# A nanobody against a Sulfolobaceae JAB domain protein

The target is a JAB domain-containing protein from Sulfolobaceae, possibly a single domain of it: MKKEKIGLLLNDNSIVFLDNISNKENSFEIDAKIFYKYLPKLKAIIHTHNESCEPSIIDEVNMIYWNVPWIITSKKCIKAYTISSFRVFEIDINSLISKELKDLLMKLL

The starting binder is a nanobody (VHH): QVQLQESGGGLVQAGGSLRLSCAASGSTVSTSYMTWYRQAPGKQREWVATMYSDGYLRYASSVEGRFTLSRDNAKNTVYLQMNSLKPEDTAVYYCNLIKPLADYWGQGTQVTVSS

Predicted starting complex, target first:
């Protein structure tokens, strides 16, 4: 099973990829200093999955914690989500990223 | 260091009940999202139930009506009451605590339901 990756999509449409520093399979841990450095400029969080582009419970909880849109991508799909009143909604990914960036994410992740 | 310890698993006949415990140290259960997962041999880990930090409860459809989450804040412990157990509930049950930027897992407790 491939290790899932986290990216920060910034307001200038650049992406900073973060290392998962957890030493446990199926866990994540992100360097808080790096994350908080970019938080004021954060447009969305990008998260890779192996197969499905549906959010897990962990993804939903983190959407609540950070209150930013999430992009979930795999080799098969890419979808975008937001949260309102503790409910997850799929949104139009074209409202967050260009077609060019969408195609790049599908290739590189 | 956040540590989670599950307990309360065992062997039980179909139709029986068990109560699992997840005791936490290094973080407070009442301000975290507390989740139970289970994993049967040869299968992927499956979400079972989540207690939200505000107390809201969600259950997988396969267990709703049979399993109940609760917590004891003084003991910093979350419980999973499992009633009307079926052989299909046989699995290792894992507790998961979710904080911003990280999540944590216990070692698991075996539940075996015989027919």
């Amino acid at each position: 099973m491939k290790k899932e990756k986290i990216g920060l999509l910034l307001n200038d449409n650049s992406i900073v990829f973060l290392d998962n520093i957890s030493n446990k399979e199926n866990s994540f841990e992100i360097d808080a200093k790096i994350f908080y450095k970019y938080l004021p400029k954060l447009k969305a969080i990008i998260h890779t999955h192996n197969e499905s582009c549906e959010p897990s419970i962990i993804d939903e909880v983190n959407m609540i914690y950070w209150n930013v849109p999430w992009i979930i991508t795999s080799k098969k799909c890419i979808k975008a989500y937001t949260i309102s009143s503790f409910r997850v909604f799929e949104i139009d990914i074209n409202s967050l990223i260009s077609k060019e960036l969408k195609d790049l994410l599908m290739k590189l992740l | 260091q956040v540590q989670l310890q599950e307990s309360g698993g065992g062997l039980v006949q179909a139709g029986g009940s068990l109560r699992l415990s997840c005791a936490a140290s290094g973080s407070t259960v009442s301000t975290s999202y507390m989740t139970w997962y289970r994993q049967a041999p040869g299968k992927q880990r499956e979400w079972v139930a989540t207690m939200y930090s505000d107390g809201y409860l969600r259950y997988a459809s396969s267990v709703e009506g049979r399993f109940t989450l609760s917590r004891d804040n003084a003991k910093n412990t979350v419980y999973l009451q499992m009633n009307s157990l079926k052989p299909e509930d046989t699995a290792v049950y894992y507790c998961n605590l979710i904080k911003p930027l990280a999540d944590y897992w216990g070692q698991g407790t075996q539940v075996t339901v015989s027919s």

Numbering is sequential along each chain, with no antibody scheme. All structures and binding outcomes here come from a prediction model and are not measurements.

The site joins a target loop, N26 to I30, with a largely hydrophobic helical surface that includes A32, F35, I57, I58, V61, I64, Y65, W66 and the acidic E60. The binder's CDR3 runs across both, while CDR1 and CDR2 face the helical side. Each variant is built from, and compared with, the best design so far, called the template.

## CDR2 and the tip of CDR3

Entry for R58K: no predicted change from the template. Lysine at this CDR2 position keeps arginine's salt bridge to the target's E60, and binder Y52 gains a hydrogen bond to the same glutamate. Either positive side chain appears to serve. The template keeps arginine.

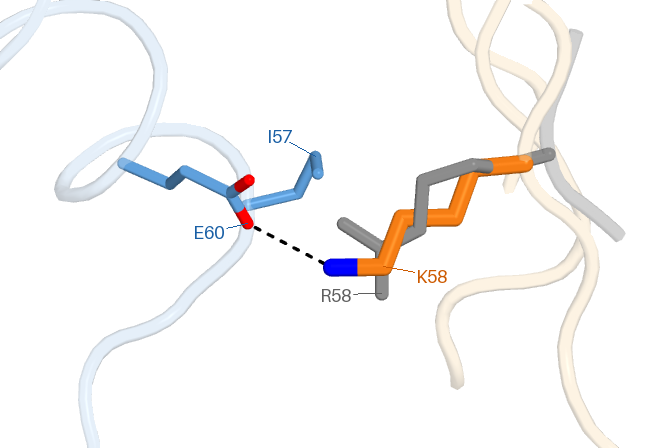
R58K beside target I57 and E60, with the old side chain gray, the new one orange and target residues blue. The close-ups each come from a single predicted structure, whose polar contacts are dashed; the discussion ignores those that don't recur across predictions.

For L101D, the predicted call is far worse. In CDR3, L101 makes a backbone-to-backbone hydrogen bond with target I30 and nestles against I30, A32, F35 and W66. With aspartate, the model cannot place the binder reliably. Burying a charge among these nonpolar groups is probably costly.

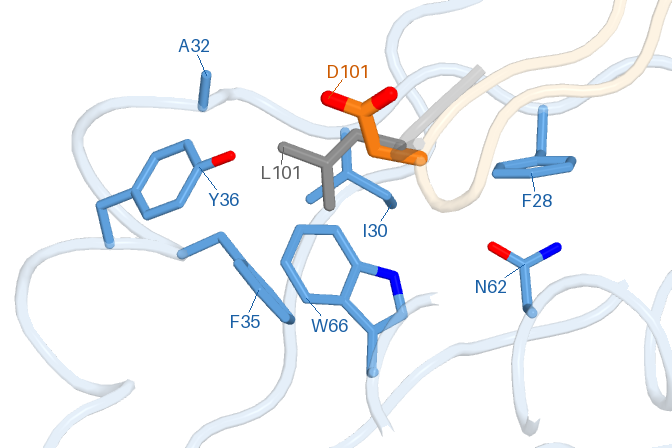
L101D laid onto the earlier design's pose, near target I30, A32, F35 and W66.

P100T and L101N modify the binder together, and its predicted affinity falls steeply. The pair replaces both the proline lying against target Y65 and W66 and the neighboring leucine with polar residues. No dependable complex emerges, and this variant cannot divide the blame.

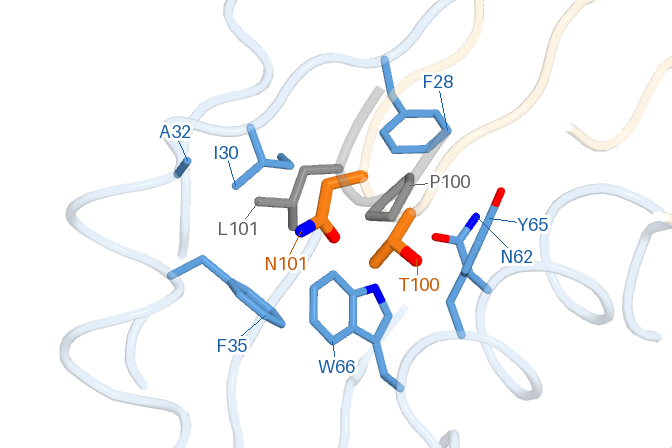
P100T and L101N laid onto the earlier design's pose, near target I30, F35, Y65 and W66.

Per the model, binding after P100W moves sharply downward. The binder's position becomes uncertain, although tryptophan might seem a natural partner for the target's Y65 and W66. It may be too bulky, and it gives up proline's restraint on the loop.

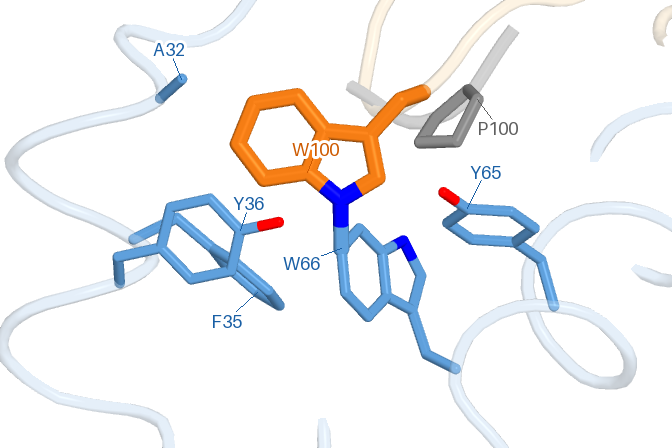
P100W with target F35, Y36, Y65 and W66.

## CDR1 and CDR3 over the helices

In the Y33V variant, predicted binding is stronger than in the template. Valine at this CDR1 position keeps tyrosine's contacts with target V61 and Y65, and binder Y52 now reaches V61 too. The smaller side chain may let its neighbor settle closer. Y33V joins the template.

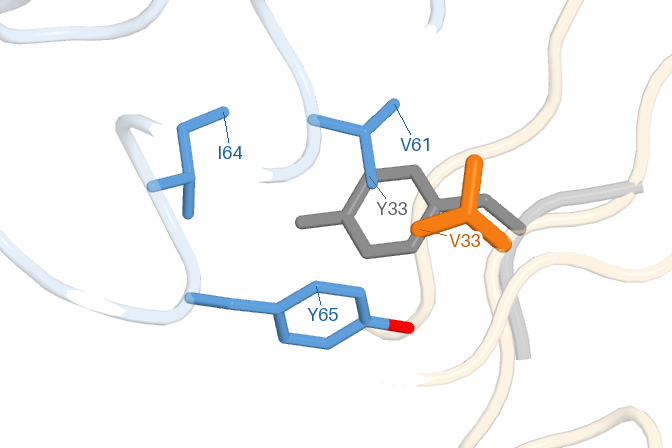
Y33V with target V61, I64 and Y65.

Entry for L101F: a large predicted regression. In the current template, leucine touches target Y36 as well as I30, A32, F35 and W66. Phenylalanine leaves the model without a trustworthy arrangement. Hydrophobicity alone seems insufficient, and the rigid ring may not fit this pocket.

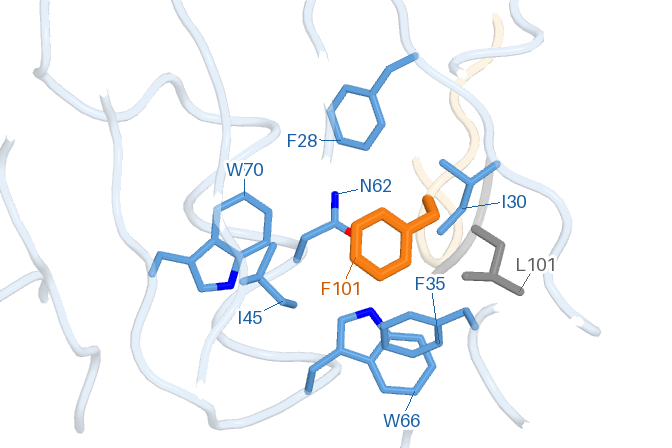
L101F with target F28, I30, F35 and W66.

For P100T alone, the computed call is far worse. The template's proline rests against target Y65 and W66, and its backbone hydrogen-bonds to W66. Threonine yields no reliable complex even with binder L101 intact, suggesting that the proline ring matters in its own right.

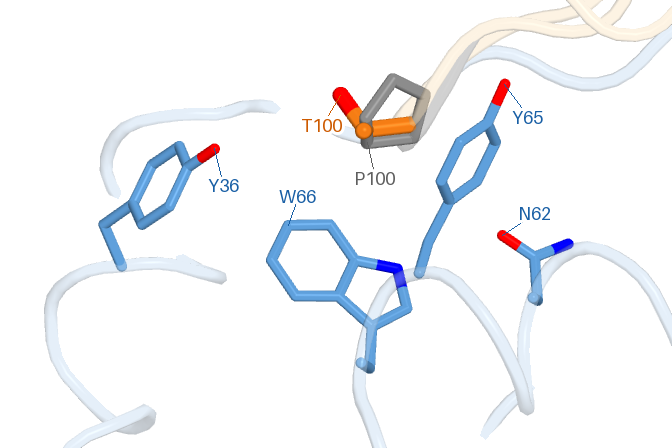
P100T with target Y36, N62, Y65 and W66.

With L101K, expected affinity falls a long way. Leucine's fit between target I30, F35 and W66 gives way to an uncertain placement. Lysine has a hydrocarbon stem, but its charged tip probably suits this pocket no better than aspartate does.

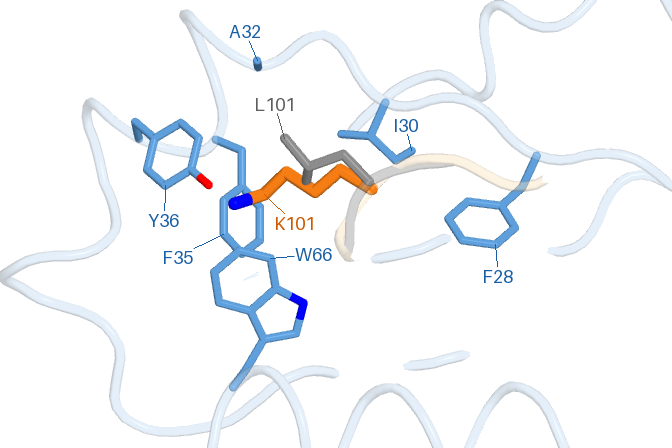
L101K laid onto the earlier design's pose, near target I30, F35, Y36 and W66.

Modelled binding after L101Y moves far downward. Again the complex is poorly defined. Tyrosine brings phenylalanine's bulk plus a hydroxyl that needs a partner, both plausible liabilities in the space that leucine fills.

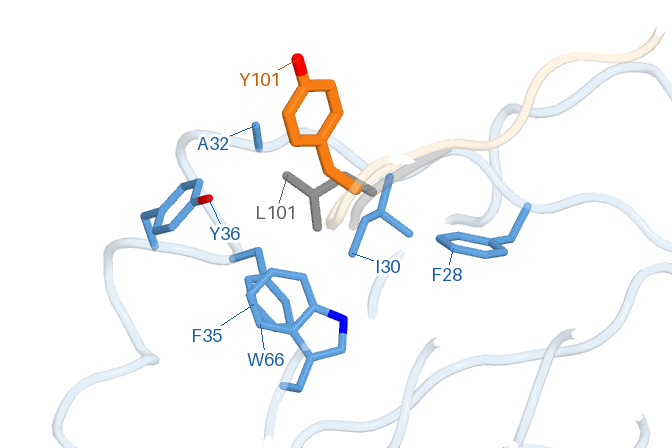
L101Y with target I30, A32, F35, Y36 and W66.

In the L101M variant, predicted binding is much weaker than in the template. Methionine is nonpolar and close to leucine in size, yet it produces no credible docking. There are no dependable new contacts to explain this, though the pocket may need leucine's branched shape.

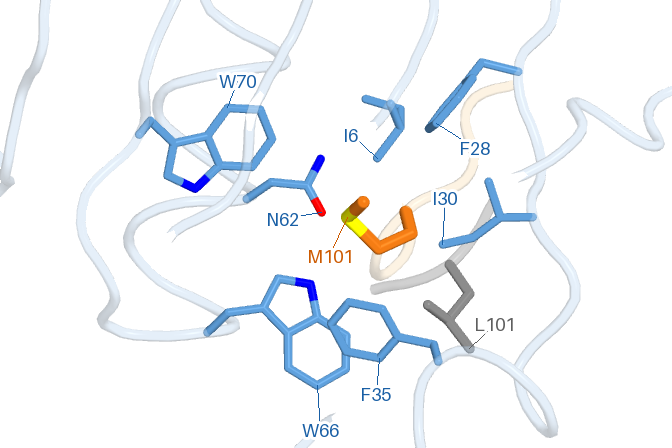
L101M with target F28, I30, F35 and W66.

## CDR2 and the flanks of CDR3

Entry for D54S: a predicted improvement on the template. Aspartate at this CDR2 position lies against target F86, whereas serine only grazes it. Reduced contact does not itself explain the gain, but removing a charge from beside a nonpolar ring could help. D54S is carried forward.

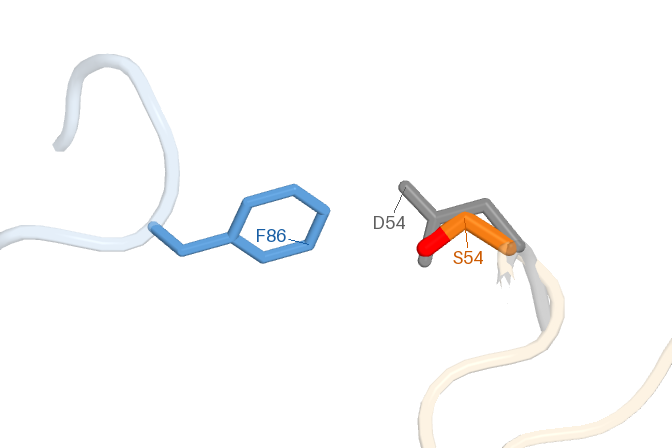
D54S beside target F86.

For R58H with K99R, the predicted call is worse. Histidine loses the salt bridge to target E60 and finds no lasting partner. In CDR3, arginine at 99 brushes target F28 and Y65 just as lysine does. The lost bridge is a plausible cause, but neither substitution is tested alone.

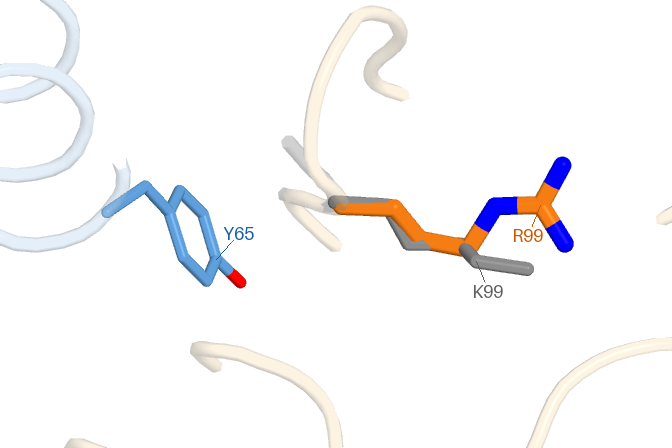
K99R beside target Y65.

I98P alters CDR3, and computed affinity falls heavily. Isoleucine covers target I58 and V61 while its backbone hydrogen-bonds to Y65. With proline, the model settles on no convincing complex. The ring probably covers less of this surface and may bend the loop out of register.

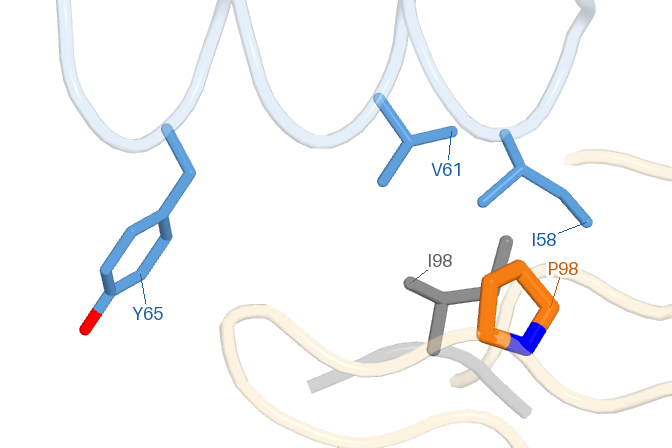
I98P with target I58, V61 and Y65.

Per the model, binding after R58Y moves steeply downward. Tyrosine gives up the salt bridge to target E60 and makes no persistent contact in return. Binder Y52 also loses its contact with target F86, and binder P100 its hydrogen bond to target W66. The charge pair may help seat the wider interface.

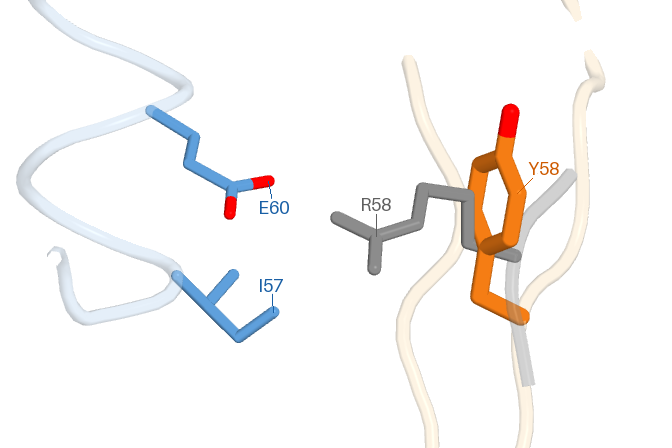
R58Y with target I57 and E60.

In the D103R variant, binding is predicted to be much weaker than in the template. Arginine keeps the backbone pairing and nonpolar contact with target F28, but loses aspartate's side-chain hydrogen bond to the F28 backbone. It gains a salt bridge to target E4 and touches target I58. Binder Y37 also meets I58, and binder Y104 engages target S27 and E29. These additions do not compensate, which suggests that the lost hydrogen bond is especially valuable.

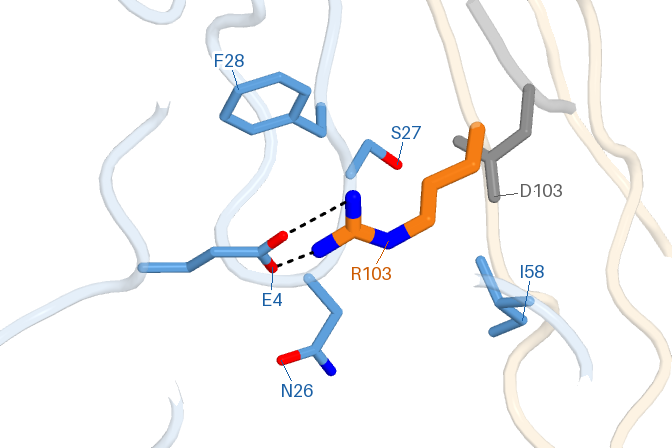
D103R with target E4, S27, F28 and I58.

Entry for P100I: a large regression in the prediction. Isoleucine could offer a nonpolar surface to target Y65 and W66, yet the binder's placement is unreliable. Taken with threonine and tryptophan, this points to a need for proline's compact shape or constrained backbone.

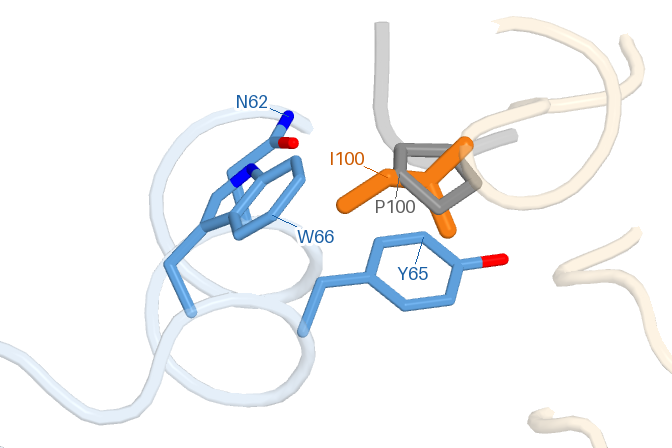
P100I laid onto the earlier design's pose, near target N62, Y65 and W66.

## CDR2 at the helix and CDR3 along the target loop

For T50L with R58K, the predicted call is better. In this template, the CDR2 threonine only skims target I57, while leucine lightly touches both I57 and V61. Lysine preserves the salt bridge to target E60. R58K alone was neutral in the starting design, which hints that the extra nonpolar reach helps, but T50L is never isolated. Both substitutions join the template.

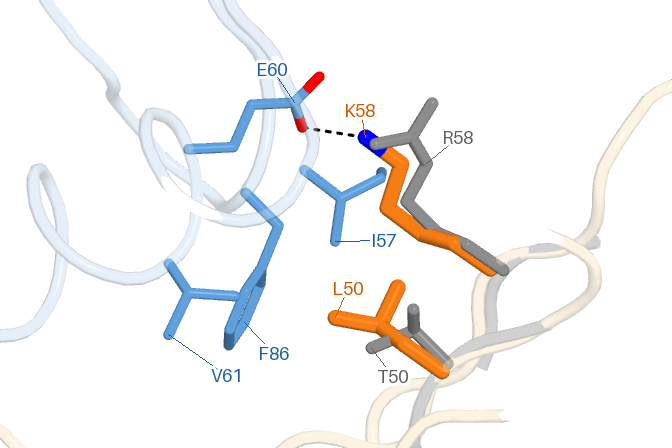
T50L and R58K with target I57, E60, V61 and F86.

With L101I, expected affinity falls. Isoleucine keeps the backbone hydrogen bond to target I30 and contacts with I30, A32 and Y36, but loses F35 and W66. Branching closer to the backbone apparently leaves part of the pocket unfilled. The setback is milder than for the other replacements here, and leucine stays.

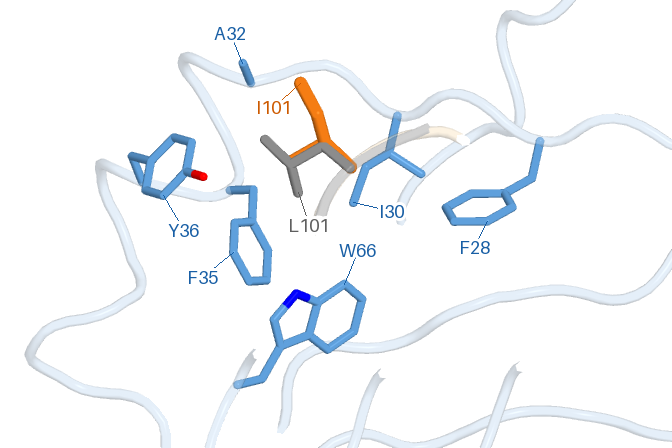
L101I with target I30, A32, F35, Y36 and W66.

Modelled binding after D103S moves downward. Serine retains the backbone pairing and contact with target F28 but, like arginine, lacks the side-chain hydrogen bond to its backbone. Serine is probably too short to take over the carboxylate's role, so aspartate stays.

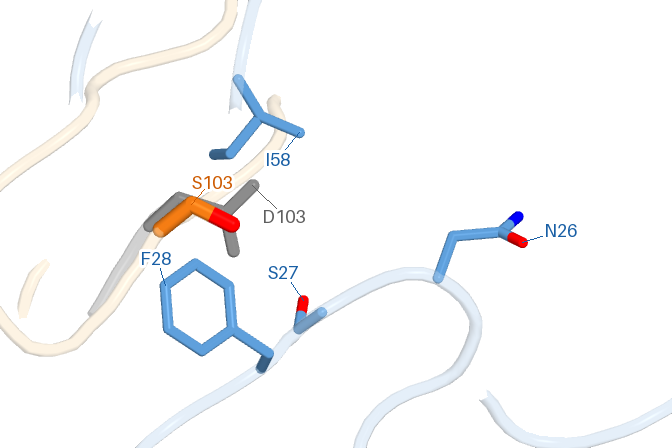
D103S with target N26, S27, F28 and I58.

## What the target wants

The best design carries Y33V, T50L, D54S and R58K, and is predicted to bind far better than the start, with a confidently modelled interface: QVQLQESGGGLVQAGGSLRLSCAASGSTVSTSVMTWYRQAPGKQREWVALMYSSGYLKYASSVEGRFTLSRDNAKNTVYLQMNSLKPEDTAVYYCNLIKPLADYWGQGTQVTVSS

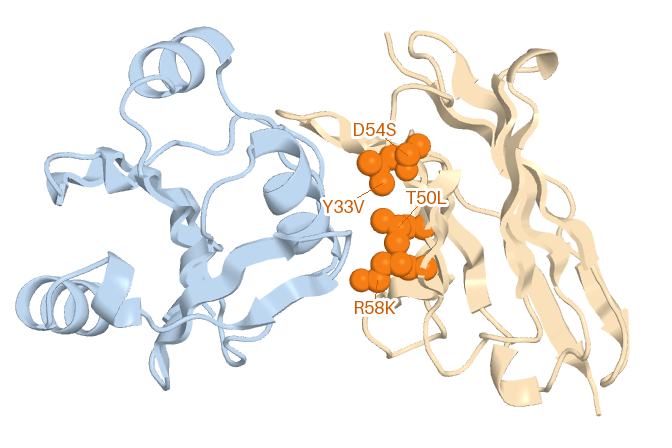
The final complex, with the target pale blue, the binder pale orange and side chains that differ from the start as orange spheres.

The predictions favor preserving CDR3 as the core of the interface. Binder I98 covers target F28, I58 and V61, and P100 sits against target Y65 and W66. Binder L101 fills the pocket formed by target I30, A32, F35, Y36 and W66, where no tested replacement matches it. Backbone hydrogen bonds from binder 101 and 103 fasten CDR3 to the target loop, reinforced by the D103 side chain and by framework W105 bonding to target N26.

Around that core, the predictions favor a compact nonpolar valine at binder 33, a neutral serine at 54, and lysine or arginine at 58 to pair with target E60. Leucine at 50 is supported in combination with K58. Untested aromatic residues of the binder complete the surface: W47 meets target I57, Y52 meets V61, I64 and F86, and Y56 meets F86.

The model disfavors proline at binder 98, replacing the proline at 100, and charged, aromatic or differently shaped side chains at 101. It also disfavors giving up the positive charge at 58 or the aspartate at 103, even when, as with D103R, new contacts appear in exchange.